Designing a minibinder against ribosomal protein uL24

A phenylalanine, with an isoleucine and a proline close by, marks this site on large ribosomal subunit protein uL24 from Fokinia. All structures and binding outcomes here are computed predictions, and none has been measured experimentally.

Target sequence: MAARVVKGDEVIVISGKYKGKIGKVLAVLASECEVVVAGVNIRSKKQKANAGGYQNIEFPLPLSKVMHIDPSDRKPCRIGFKVSDGKKIRYSKRSGVDIQSPEYIKSTSIEKA

Starting binder, 77 residues: GDPEEEFERRVERLLRAFFEWARREGEYDFPGDEKTARILGYIFFYRLIRRNPDASDEEYFEAVARKFKEYAREQRQ

The predicted pose of the binder on its target:
């Protein structure tokens, strides 16, 4: 099954207390059917006086609470899948415009001492 | 102090210790960039400790490592 939502997508929250919030997908927890959206569902930390700065942690939302943003008019849209040039691609069912997949980033190794 | 702040500091302490532990025990491929790995690790520890507050640090580390492995497998599909 091709993934509906992937890291890097721009999504809008369509229900719940964060309805109307827009952000970039930071991670998808497929087994939990959840998504982490930048700037949404933040649990802020107390500000440090002298260093470190704020530490903000976005907590997951159910995938059912988000939709994609249509690239042409930036309104919420459902997506479909089609084959183009031998590749399976996503497109907005609202406008028919393709939804570009963000470039894959290899896994990050834990820094060594 | 605020009990929620104390809980969050415990999560942060365990998360820092986890990355050090993972380096010593073996190389782990974490999905995405470093920011994403830290966010996911925080969420995994937060949820795990909430559900089982009396586990040892090593039990938490092993469980979170399994969560990261599960996540990595999902990303390859």
């Amino acid at each position: 099954m091709a993934a509906r939502v992937v890291k890097g997508d721009e999504v809008i929250v369509i229900s719940g207390k964060y309805k109307g919030k827009i952000g970039k997908v930071l991670a998808v927890l497929a087994s939990e059917c959840e998504v982490v959206v930048a700037g949404v569902n933040i649990r802020s930390k107390k500000q440090k006086a002298n260093a470190g700065g704020y530490q903000n942690i976005e907590f997951p939302l159910p995938l059912s609470k988000v939709m994609h943003i249509d690239p042409s008019d930036r309104k919420p849209c459902r997506i479909g899948f089609k084959v183009s040039d031998g590749k399976k691609i996503r497109y907005s069912k609202r406008s028919g415009v393709d939804i570009q997949s963000p470039e894959y980033i290899k896994s990050t190794s834990i820094e060594k001492a | 102090g605020d009990p929620e702040e104390e809980f969050e500091r415990r999560v942060e302490r365990l998360l820092r210790a986890f990355f050090e532990w993972a380096r010593r025990e073996g190389e782990y491929d974490f999905p995405g960039d470093e920011k994403t790995a830290r966010i996911l690790g925080y969420i995994f520890f937060y949820r795990l400790i909430r559900r089982n507050p009396d586990a040892s640090d090593e039990e938490y580390f092993e469980a979170v490592a399994r969560k990261f492995k599960e996540y990595a497998r999902e990303q390859r599909q």

Trial 1 makes F30M in the binder's loop and E70A and E74Q in helix 3. F30 contacts target T108 and I110, E70 grazes target S31, and E74 hydrogen-bonds to target A30 and S31. Predicted binding is essentially unchanged, so the starting design remains the current lead. M30 and A70 make no stable contacts, while Q74 bonds to the target backbone at V28 and A30, perhaps compensating.

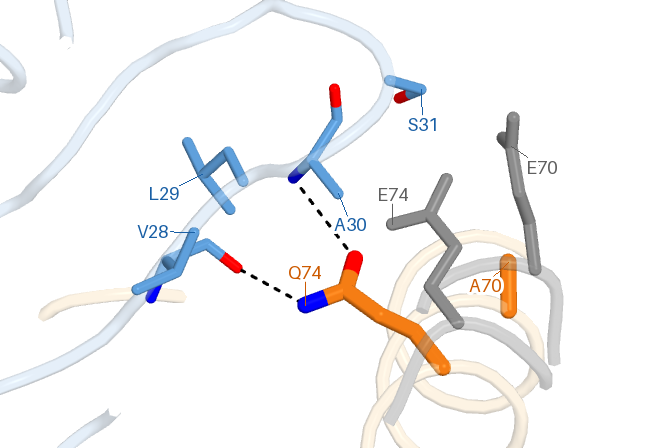
E74Q and E70A beside target V28 to S31, with old side chains gray, new ones orange and target residues blue. In every panel, a dashed line is a polar contact in that particular model; the text goes by what most predictions agree on, which may be fewer bonds.

Trial 2 changes a residue in each helix: F19V, F44L and E70Q. F44 rests against target L29, while F19 and E70 brush target I110 and S31. The modelled interface deteriorates. Q70 still brushes S31, but V19 and L44 lose contact, probably because they lack phenylalanine's reach.

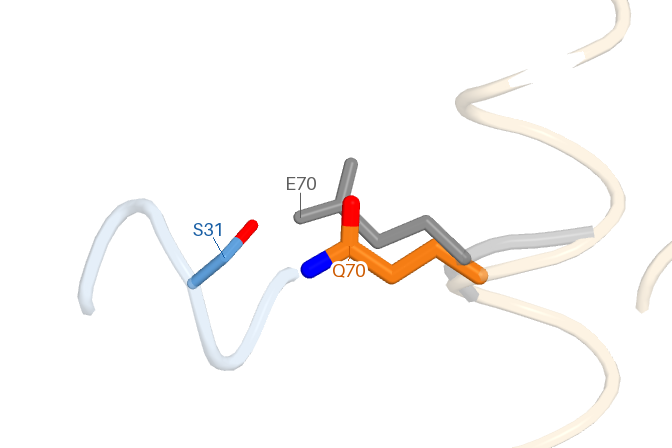
E70Q beside target S31.

Trial 3 combines Y42E and R47M in helix 2 with K67I in helix 3. Y42 covers target I57 and F59, while R47 and K67 form salt bridges with target E34 and E32. The calculation strongly disfavors the set and finds no reliable binding mode. Putting a charge against a hydrophobic patch and removing ion pairs could both contribute.

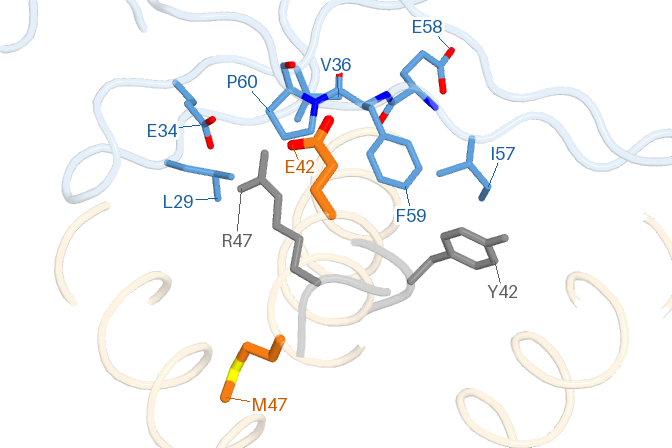
Y42E and R47M overlaid on the earlier pose, near target E34, I57, F59 and P60.

Trial 4 tries L40V and R47N in helix 2. L40 sits against target A27, and R47 touches target P60 as well as E34. The pair is predicted to diminish binding sharply. The binder's placement becomes uncertain, plausibly because both side chains are shorter and asparagine cannot form the salt bridge.

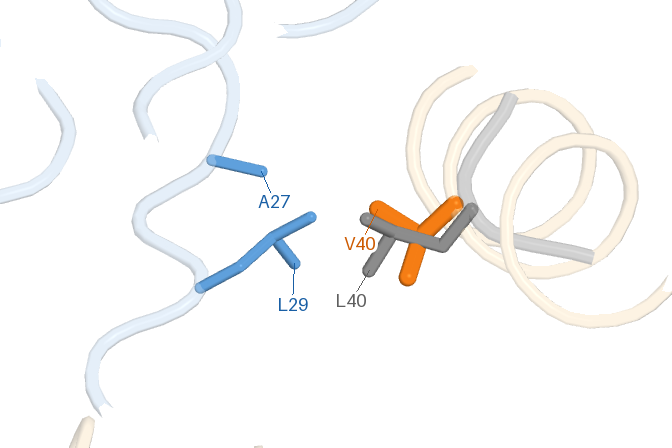
L40V near target A27 and L29.

Trial 5 makes E12D, I39K and E70R, in helices 1, 2 and 3. The old residues only skim the target: E12 at Q55, I39 at L26, V36 and E58, and E70 at S31. The modelled interface improves, and this becomes the current lead. The binder shifts, with K39 forming a salt bridge to target E58, R70 leaning on S31 and D12 grazing target K46. The new ion pair is an attractive explanation, though it is not tested alone.

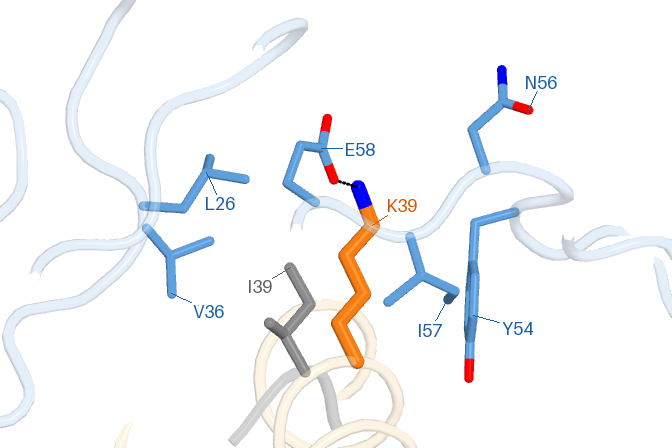
I39K among target L26, V36, I57 and E58.

Trial 6 introduces E8K and L15M in helix 1 and Y71Q in helix 3. E8 pairs with target K46, L15 brushes target Y54, and Y71 lies over target A27 and L29. The calculation disfavors the combination. In a shifted pose, M15 loses contact, while K8 and Q71 bond to the target backbone at S44 and V28. Those bonds apparently cannot replace a salt bridge and aromatic packing.

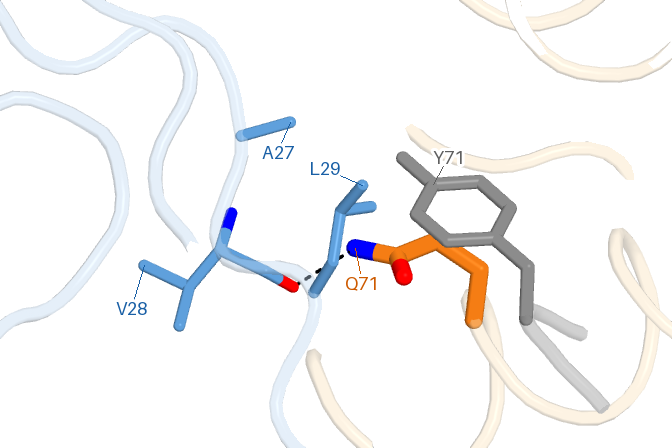
Y71Q beside target A27, V28 and L29.

Trial 7 makes E8S, D12E and I43L. E8 and D12 contact target K46, while I43 in helix 2 nestles against target I57, F59 and P60. The modelled interface deteriorates badly, leaving no dependable pose. Serine gives up the salt bridge, and leucine may fit poorly where beta-branched isoleucine sits.

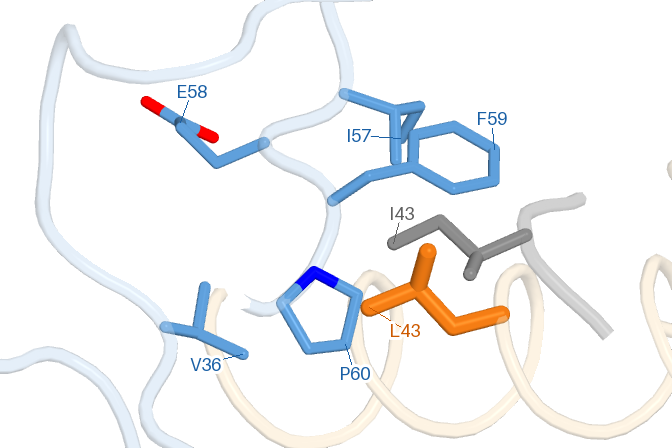
I43L near target I57, F59 and P60.

Trial 8 combines D12E, Y46S and E74D. D12 grazes target K46, Y46 in helix 2 lies against target F59, and E74 bonds to the target backbone at A30 and S31. These changes are predicted to diminish binding greatly. The binder moves, E12 brushes target A49, and S46 still meets F59, but D74 merely grazes A30. Aspartate is probably too short to cap that target helix as glutamate does.

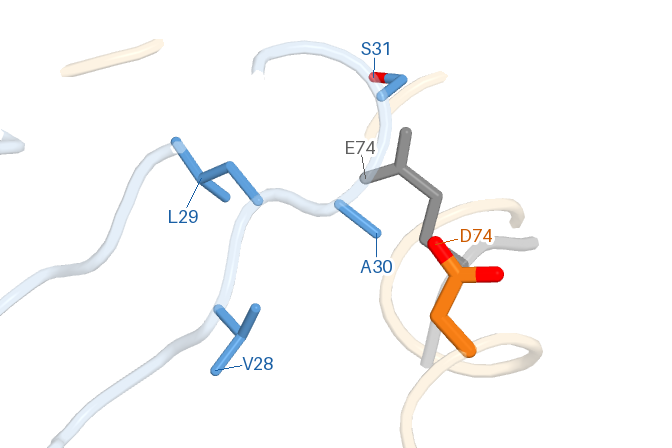
E74D beside target A30 and S31.

Trial 9 tries E8F, L15V and Y42L. On the target, E8 pairs with K46, L15 skims Y54, and Y42 spans I57 and F59. The variant is disfavored by the calculation. After a shift, F8 only brushes target K45 and I57, V15 loses contact, and L42 keeps I57 but not F59. Hydrophobicity alone seems a poor substitute for matched charge and shape.

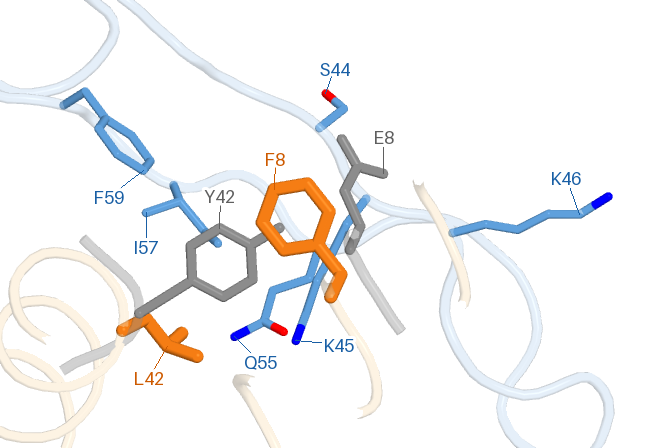
Y42L and E8F near target K45, K46, I57 and F59.

Trial 10 makes D12N and R38W. D12 lightly touches target K46, and R38 in helix 2 rests on target Y54. Predicted binding holds about level, and neither change is kept. N12 hydrogen-bonds to target Q47, while W38 leaves Y54 and skims target Q55, so gain and loss may cancel.

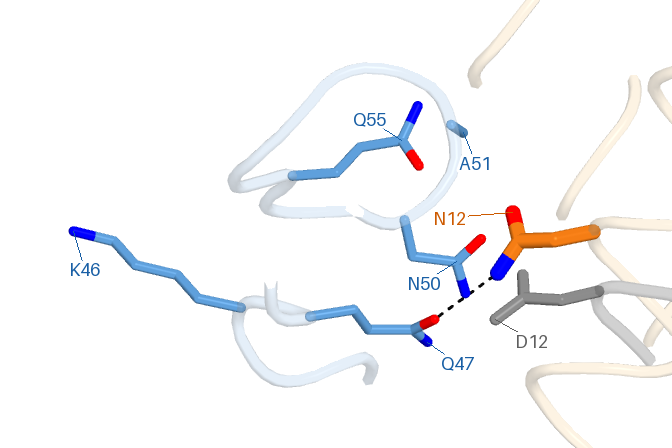
D12N near target K46 and Q47.

Trial 11 puts Y71D and Q75N in helix 3. Y71 covers target A27 and L29, and Q75 grazes target V28. The modelled interface deteriorates markedly. In the altered pose, D71 keeps L29 and bonds to the target's A30 backbone but loses A27, while N75 disengages. As with glutamine, a smaller polar residue seems ill suited to this nonpolar patch.

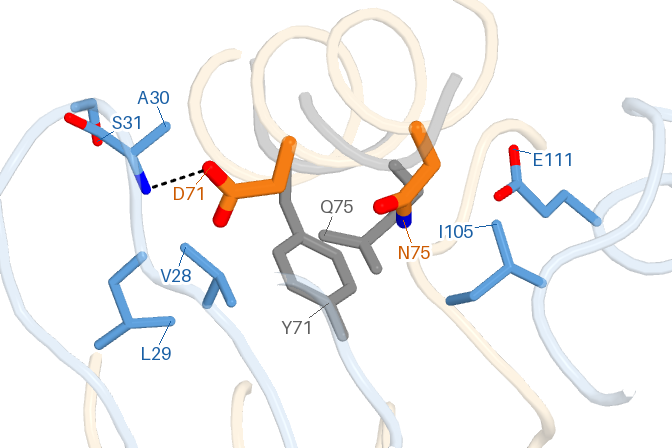
Y71D and Q75N near target V28 to S31, with the old binder overlaid on the new pose.

Trial 12 makes E6R in helix 1 and K69R and Q75E in helix 3. E6 and K69 have no stable target contact, and Q75 grazes target V28. The set is predicted to boost binding and joins the current lead. The pose adjusts, E75 forms a salt bridge with target K7, and binder K67 regains its pairing with target E32, lost in trial 5. Neither arginine engages the target, which suggests, without proving, that E75 is responsible.

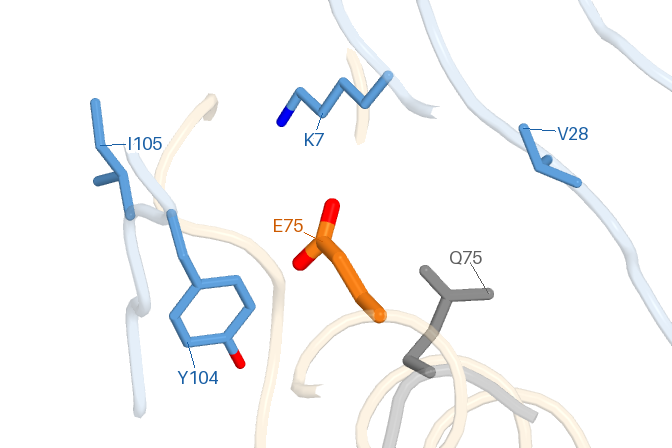
Q75E near target K7 and V28.

Trial 13 combines D12T and R23E in helix 1 with I43Q. D12 now pairs with target K45, R23 has no lasting partner, and I43 sits against target I57, F59 and P60. The calculation heavily disfavors this variant, and no convincing pose emerges. Burying a polar amide is a likely cost, as is losing the salt bridge.

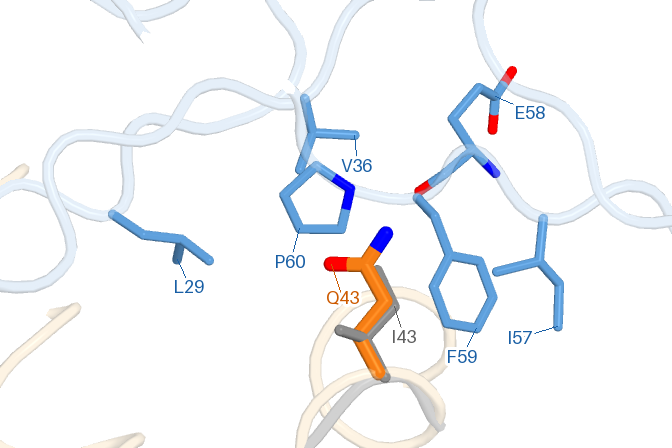
I43Q overlaid on the earlier pose, near target I57, F59 and P60.

Trial 14 tries F30R and L40Y. F30 now only brushes target S107 and T108, while L40 still meets target A27. The changes are predicted to diminish binding severely, and the binder cannot be placed reliably. Tyrosine may crowd A27, and arginine may be unwelcome near the target's lysine-bearing tail.

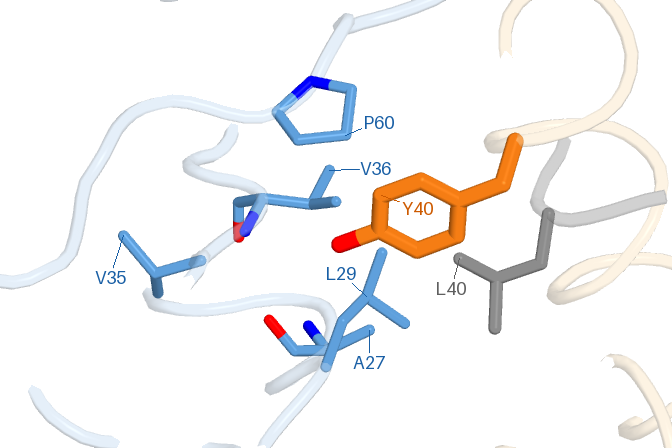
L40Y overlaid on the earlier pose, near target A27, L29 and V36.

Trial 15 makes F30E and Y46D. F30 brushes target S107 and T108, while Y46 hydrogen-bonds to target R43 and lies against it and F59. The calculation favors the pair, and both are carried forward. E30 has no stable contact, but D46 forms a salt bridge with R43 and still touches F59. Binder E4, E5 and E8 also gain contacts around target K46 and Q47. Better charge matching is a plausible reason, though neither change is isolated.

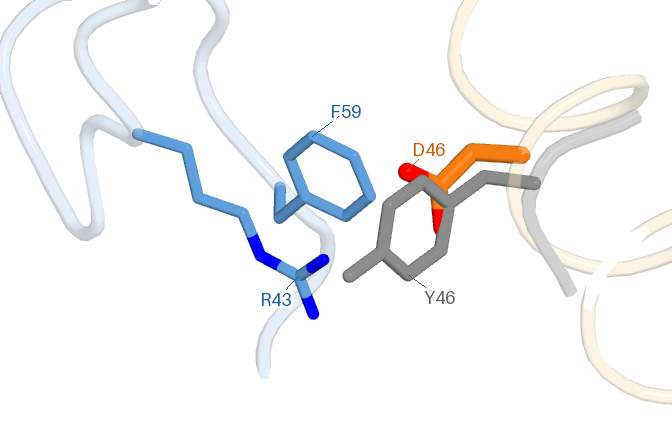
Y46D beside target R43 and F59.

Trial 16 combines E25R in helix 1 with K39I and E75W. E25 grazes target K112, K39 engages target Y54, N56, I57 and E58, and E75 now hydrogen-bonds to target S107. The modelled interface deteriorates. The binder shifts and W75 settles against target K7, Y104 and S107, but R25 loses contact and I39 only skims the surface. The new packing probably fails to repay the lost polar interactions.

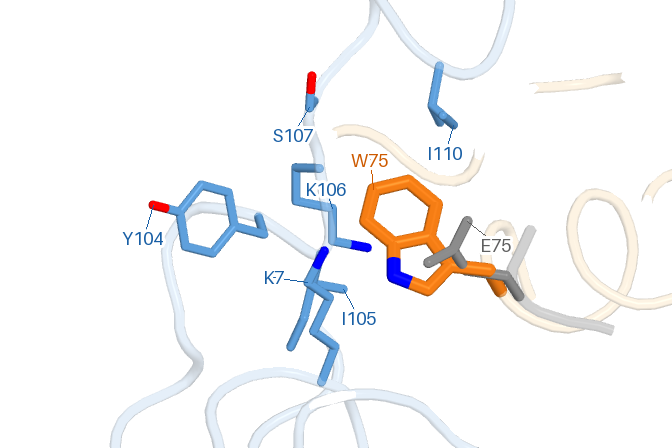
E75W near target K7, Y104 and S107.

The best design comes from trial 15 and is predicted to bind far better than the start. It carries E6R, E12D, F30E, I39K, Y46D, K69R, E70R and Q75E.

Final sequence: GDPEERFERRVDRLLRAFFEWARREGEYDEPGDEKTARKLGYIFFDRLIRRNPDASDEEYFEAVARKFRRYAREERQ

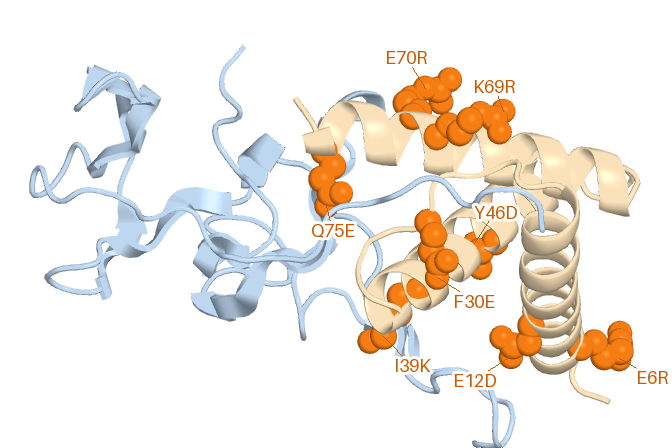
The final complex, with the target pale blue, the binder pale orange and side chains that differ from the start as orange spheres.

Against this target, the predictions favor a closely fitted hydrophobic center: binder Y42 and I43 on the target's I57 and F59, and binder L40, F44 and Y71 on its A27 and L29. Around that center they favor complementary charges, with binder K39, D46, R47, D12 and D33 facing target E58, R43, E34, K45 and K7, respectively. Glutamate suits binder position 8 near target K46, position 74 at target A30 and S31, and position 75 near target K7 and S107.

Because changes come in groups, each preference is an inference. Still, the predictions argue against shrinking, reshaping or adding polarity to those central hydrophobic residues, shortening binder E74, or giving up the native charges at binder positions 8 and 47 or the lysine at 39.